# Designing a minibinder for a Verrucomicrobium nuclear transport factor 2 family protein

Target sequence: MNATACEAPRPLPAHSPAELLANKYVAAMNSQNPDAVARCFDPDALVEDEHRRHTGTIQIHAWISEAFEKYHPMLDVRELTGGDGRITITGLVSGSFDGSPVMLQHQMEHDGWLITHLAIHPAE

Starting binder, 64 residues: MARRRNNRYLSPEGEEELREAAKSEEGLEALWRKQLERLARGEIEPDEFKLFFKAHDAAMEALQ

The target is a nuclear transport factor 2 family protein from Verrucomicrobium, or possibly one domain of it. The site includes its helical residues K24, D35, A38, R39, T57, I58 and H61, and its loop residues F41, D42, P43, D44, W113 and L114. The binder approaches with helix 2 (W32, R33, L36, L39) and helix 3 (F49, K50, F53).

All structures and effects on binding here come from computation, and none is measured. Each mutant is built on the current lead and compared with it, beginning with the starting binder. Target residues are labelled as such from here on, and unlabelled ones are the binder's.

## Around target D35 and P43

The first mutant is R33K+F53Y. R33 forms a salt bridge with target D35, and F53 rests against target R39, P43 and L114. For binding, the pair is predicted to be strongly detrimental. No reliable bound structure emerges, so there are no new contacts to inspect. Both swaps look conservative, but lysine lacks arginine's broad hydrogen-bonding head and tyrosine needs room for a hydroxyl. Either could be responsible.

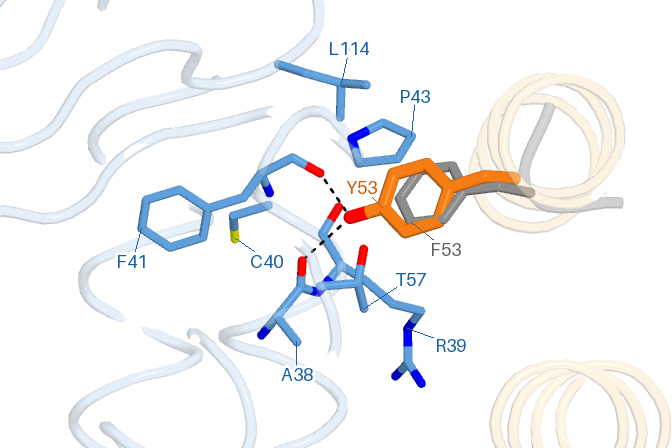
F53Y near target A38, R39, F41, P43 and L114, with the old side chain gray, the new one orange and target residues blue. The close-ups each come from a single predicted structure, whose polar contacts are dashed; the text follows the consensus of the predictions, so the two can differ.

R33N+L36I changes the same salt-bridging arginine, plus the leucine lying against target T57, I58 and H61. Predicted binding after these mutations is much reduced, and the binder's placement becomes uncertain. Asparagine is short and uncharged, while isoleucine branches close to the backbone, so both the charge pairing and the fit may suffer.

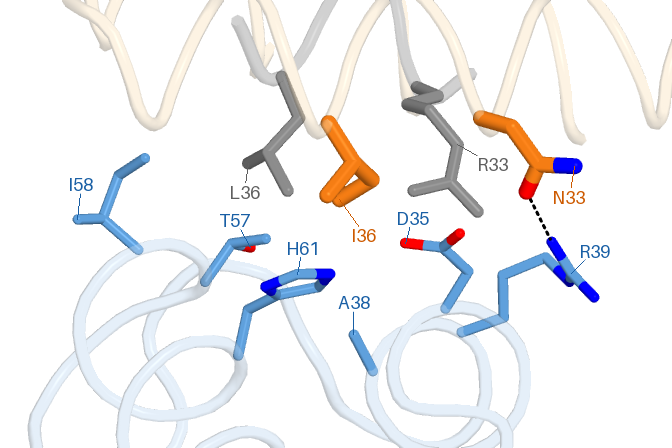
L36I and R33N with target D35, T57, I58 and H61.

Next is R33Y+F53W+H56I, which takes in the partner of target D35, the ring beside target P43, and H56, which just grazes target R39. Modelled binding worsens sharply, with no trustworthy pose. Lost charge at 33 and extra bulk at 53 are plausible causes, though neither is tested separately. The starting binder remains the lead.

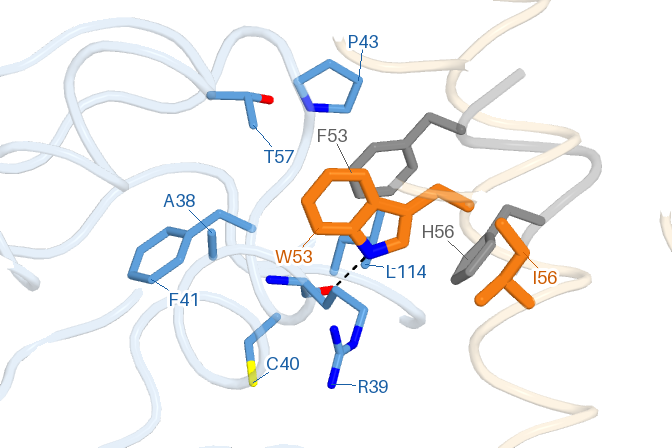
F53W and H56I with target R39, F41, P43 and L114.

## Helix 3 and the target's loops

D57N+A58R sits farther along helix 3, where D57 brushes target K24 and A58 has no consistent partner. The pair is predicted to be beneficial and becomes the current lead. N57 lightly touches target L114, R58 makes no lasting contact, and over on helix 2, E29 gains a salt bridge with target R39. The mutated residues' contacts explain little. Possibly a more positive helix suits a site containing target D42 and D44.

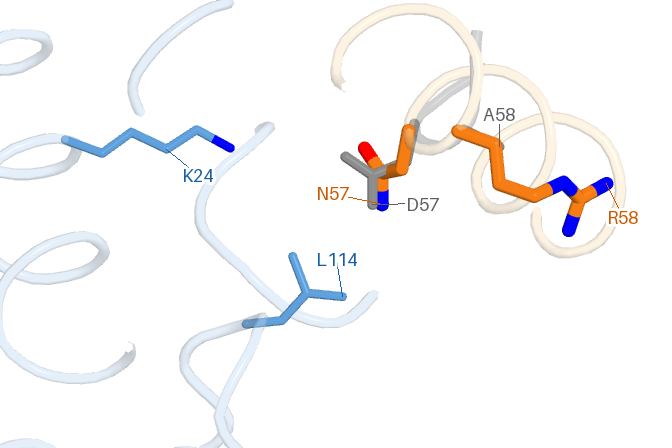
D57N and A58R with target K24 and L114.

E61H replaces a glutamate at the fringe of target W113. Computed binding improves, so this mutation is carried forward too. H61 touches the tryptophan just as lightly, so the contacts don't account for the gain. Removing another negative charge may help, or a histidine ring may be a better neighbor for the indole.

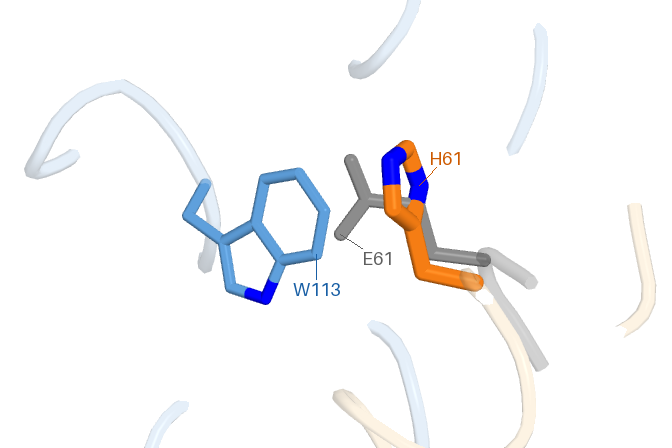
E61H beside target W113.

F53L puts an aliphatic side chain where the ring meets target R39, P43 and L114. Predicted binding holds about level, and the lead keeps F53.

Leucine reaches the same partners, which suggests that a ring is optional here, but the surroundings shift. W32 gains a hydrogen bond to target D35, L39 reaches target T57, and E29 moves near the like charge of target D35. Meanwhile W32 leaves target H61, L36 leaves target T57, and K50 loses its salt bridge with target D44. These changes may roughly cancel.

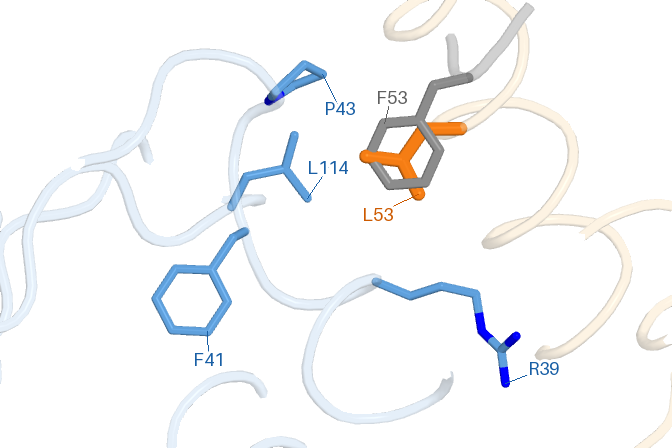
F53L with target R39, F41, P43 and L114.

## Helix 2 against the target's helices

In the current lead, W32 spans target D35, A38, R39, T57 and H61, while L39 leans on target I58. W32D+L39F is predicted to be highly detrimental, and no dependable complex forms in the model. Aspartate gives up the broad indole surface and would put a negative charge near target D35. That seems the likelier problem, although F39 could contribute.

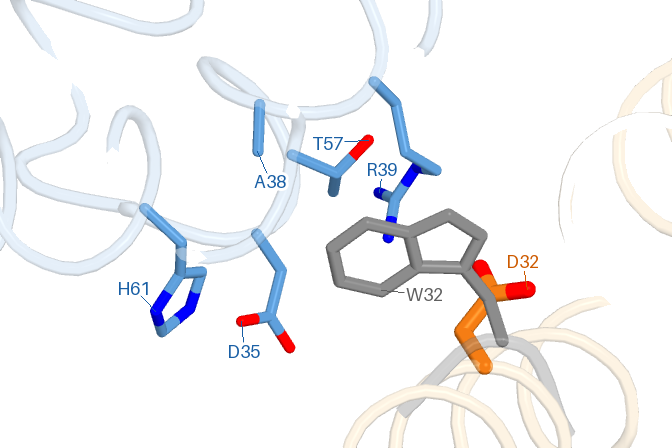
W32D, laid onto the earlier design's pose, with target D35, A38, R39, T57 and H61.

W32Q+L36I alters that tryptophan and the leucine one turn away, which share target T57 and H61. Expected binding drops steeply, again without a credible pose. Glutamine adds no charge but probably cannot cover the surface that tryptophan does. L36I leaves the cause ambiguous.

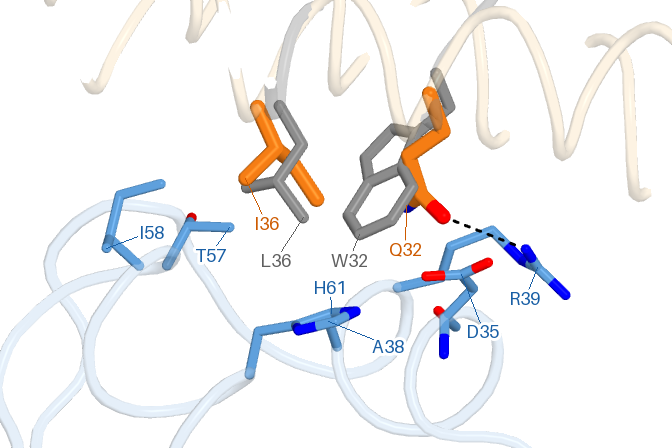
W32Q and L36I with target D35, A38, R39, T57, I58 and H61.

E29D+L39T+H61M changes the salt bridge to target R39, the leucine on target I58 and the light touch on target W113. In the model, binding gets much worse. D29 keeps the bridge, T39 still meets target I58, and A40 now presses against that isoleucine too, while M61 has no regular partner. A smaller, more polar residue at 39 may cover the isoleucine poorly, but the other mutations could matter as much.

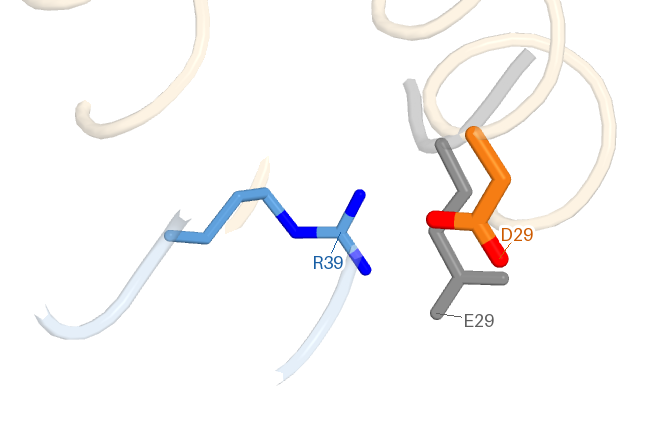
E29D beside target R39.

W32N changes only the tryptophan that stretches from target D35 to target H61. It is predicted to be severely detrimental, leaving the binder with no well-defined position. This time the loss belongs to a single mutation. The simplest reading, which also fits the aspartate and glutamine mutants, is that the large indole anchors helix 2.

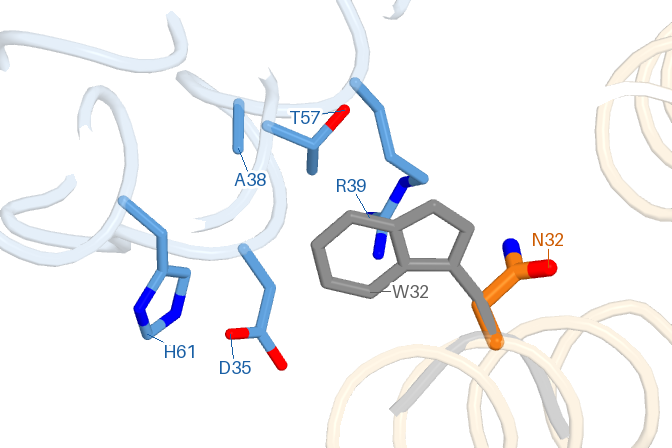
W32N, laid onto the earlier design's pose, with target D35, A38, R39, T57 and H61.

E29D+R33S shortens both residues that pair with the charges of target R39 and D35. Predicted binding is greatly reduced. D29 retains its salt bridge and sits snugly against target R39, while S33 offers target D35 only a hydrogen bond. A neutral hydroxyl is probably a poor substitute for arginine, though the shorter acid may also carry a cost.

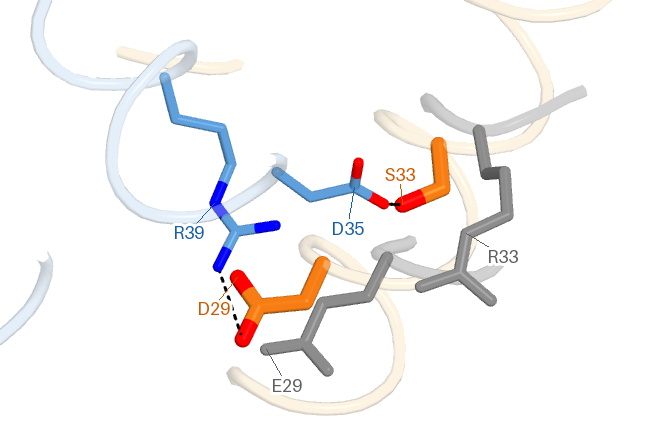
E29D and R33S with target D35 and R39.

## Across both binding helices

R33Y+A40K+F53I involves the bridge to target D35, an alanine just within reach of target I58, and the ring against target R39, P43 and L114. Computed binding falls a long way. Y33 hardly meets target D35, and I53 holds only target P43.

There are gains as well: K40 lies against target I58, E29 against target R39 and F49 against target P43, and K54 forms a salt bridge with target D42. These apparently cannot offset the losses at 33 and 53.

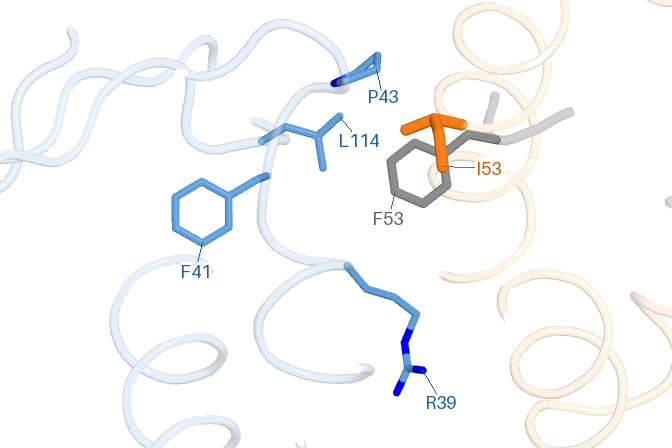
F53I with target R39, F41, P43 and L114.

W32H+F49S+N57F replaces the central tryptophan, the phenylalanine on target T57 and the asparagine skimming target L114. The combination is predicted to be very detrimental, and no convincing pose is found. Histidine is aromatic but much smaller than tryptophan, and serine removes another large nonpolar surface. Both could matter, and the effect of F57 can't be separated out.

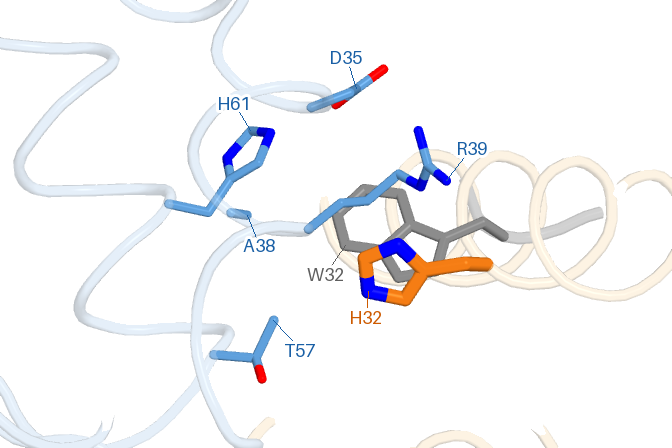
W32H with target D35, A38, R39, T57 and H61.

E29D+L39A trims the partners of target R39 and I58. Modelled binding comes out far weaker. The salt bridge survives, but A39 scarcely reaches target I58, and L36 loses target T57. Thinner hydrophobic packing is a reasonable explanation, as it is for threonine at 39. Both of those mutants also carry E29D, however, so the leucine's role remains an inference.

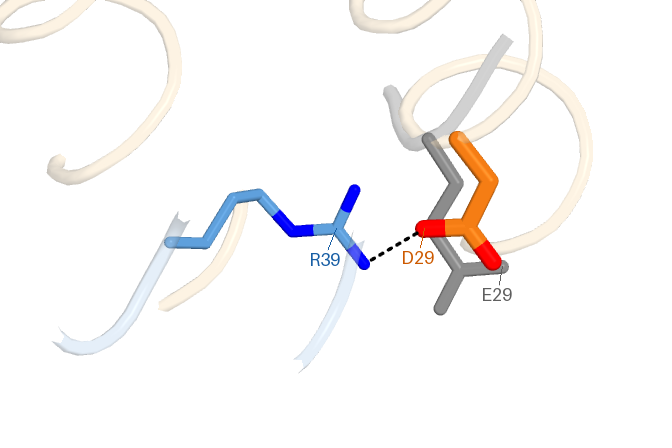
E29D with target R39.

In R33S+K50V+F53Y, the old residues supply salt bridges to target D35 (R33) and D44 (K50), contact with target P43 (K50 and F53), and contact with target R39 and L114 (F53). Predicted binding worsens greatly.

S33 hydrogen-bonds to target D35, and V50 keeps only target P43. Y53 touches that proline and hydrogen-bonds to the backbone of target A38, R39 and F41. E29 also settles against target R39, while W32 loses target H61. The new hydrogen bonds seem insufficient to pay for the missing charge pairs.

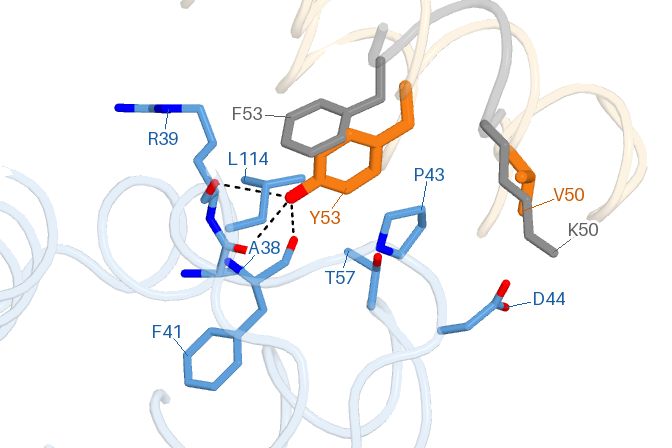
F53Y and K50V with target A38, R39, F41, P43 and D44.

A40L+K50N changes the alanine at the edge of target I58 and the lysine spanning target P43 and D44. This pair is expected to be strongly detrimental. N50 keeps the proline contact but has no salt bridge. L40 reaches target I58, while L36 loses both that residue and target T57.

Leucine at 40 may be displacing its neighbor. The lost bridge could contribute, although F53L loses it too with little net predicted effect.

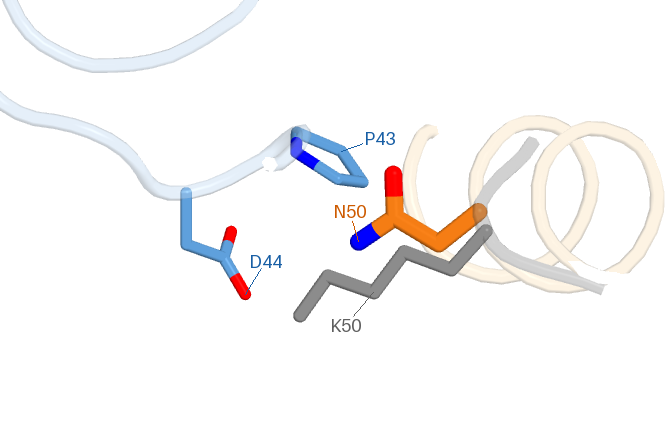
K50N with target P43 and D44.

R33Y+F49M swaps the arginine paired with target D35 and the ring resting on target T57. Computed binding is heavily reduced, and the pose is unreliable. Every replacement of R33 has accompanied a large predicted loss, which points to its grip on the aspartate, but each has come with other mutations. Here the more flexible methionine could share the blame.

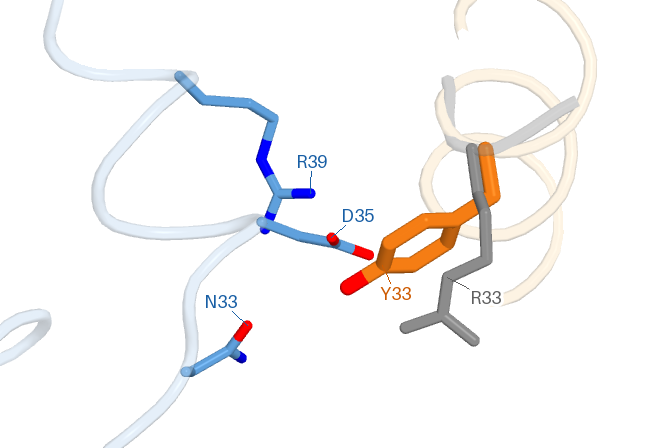
R33Y, laid onto the earlier design's pose, with target N33, D35 and R39.

L36F+A40K+F53H changes the leucine on target T57, I58 and H61, the alanine near target I58, and the phenylalanine on target R39, P43 and L114. Predicted binding improves, and this mutant becomes the current lead.

F36 keeps the leucine's partners with a larger surface, and K40 lies along target I58, presumably using its aliphatic stem. H53 stays against target R39 and P43 and hydrogen-bonds to the backbone of target F41. Farther along, N57 settles onto target L114 and R58 onto target W113.

Histidine may suit this spot by offering a polar group on a compact ring, but no single mutation can take the credit. A40K, and a backbone hydrogen bond from position 53, have each also appeared in a much weaker prediction.

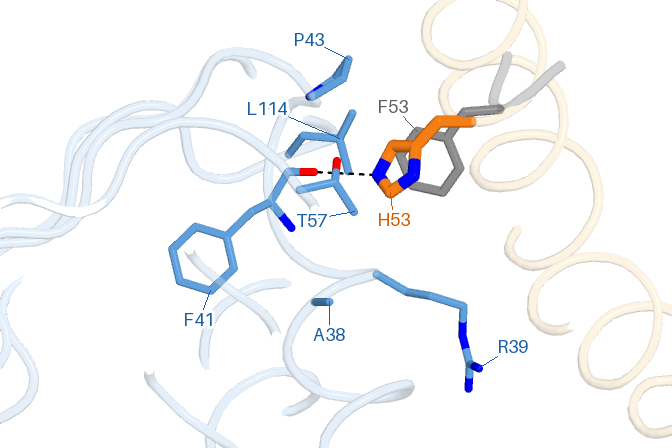
F53H with target A38, R39, F41, P43 and L114.

R58A restores the original alanine where arginine now rests on target W113. It is predicted to be roughly neutral, and the lead keeps R58. A58 makes no persistent contact, so the arginine's contribution appears small. This hints that D57N drove the earlier gain from D57N+A58R, although the background has changed since.

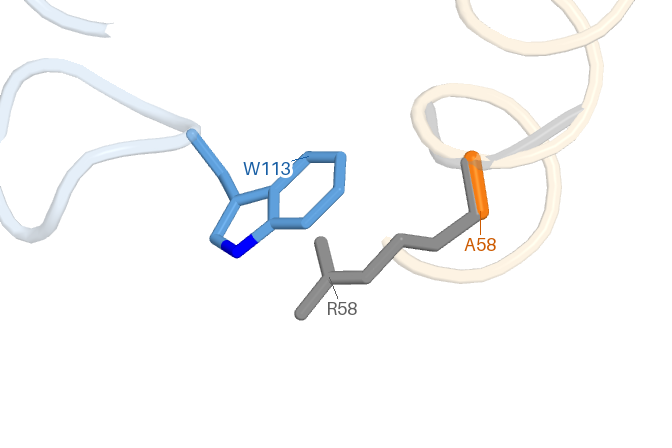
R58A beside target W113.

## The whole interface

The best design carries L36F+A40K+F53H+D57N+A58R+E61H. It is predicted to bind far better than the starting binder, and its interface is modelled with confidence.

Final sequence: MARRRNNRYLSPEGEEELREAAKSEEGLEALWRKQFERLKRGEIEPDEFKLFHKAHNRAMHALQ

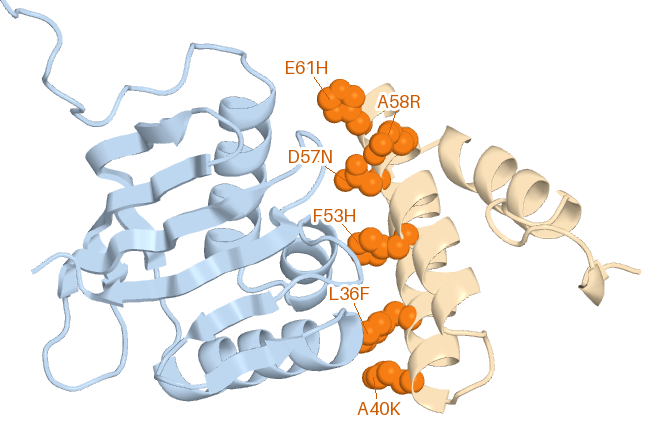
The whole final complex, with the target pale blue, the binder pale orange and the side chains that differ from the start as orange spheres.

On helix 2, the predictions favor a large hydrophobic core against the target's helices. W32 has the clearest support, covering target D35, A38, R39, T57 and H61. Beside it, the favored design places phenylalanine at 36 against target T57, I58 and H61, with L39 and K40 on target I58. F49 reaches across from helix 3 to target T57.

Around that core, the predictions favor long, complementary charges: R33 for target D35, E29 for target R39, K50 for target D44 and K54 for target D42. None of these is tested alone. Position 53 appears to suit a medium-sized side chain that reaches both target R39 and P43. Phenylalanine and leucine do so, and histidine adds a hydrogen bond to the backbone of target F41. Near target L114 and W113, asparagine at 57 and histidine at 61 are favored over the original acids, while 58 accepts arginine or alanine.

The clearest thing to avoid is a smaller, polar residue at 32. With less certainty, since these mutations come in combinations, the predictions also disfavor replacing R33, F49 or K50, shortening E29 or L39, putting isoleucine at 36 or leucine at 40, and using tyrosine, tryptophan or isoleucine at 53.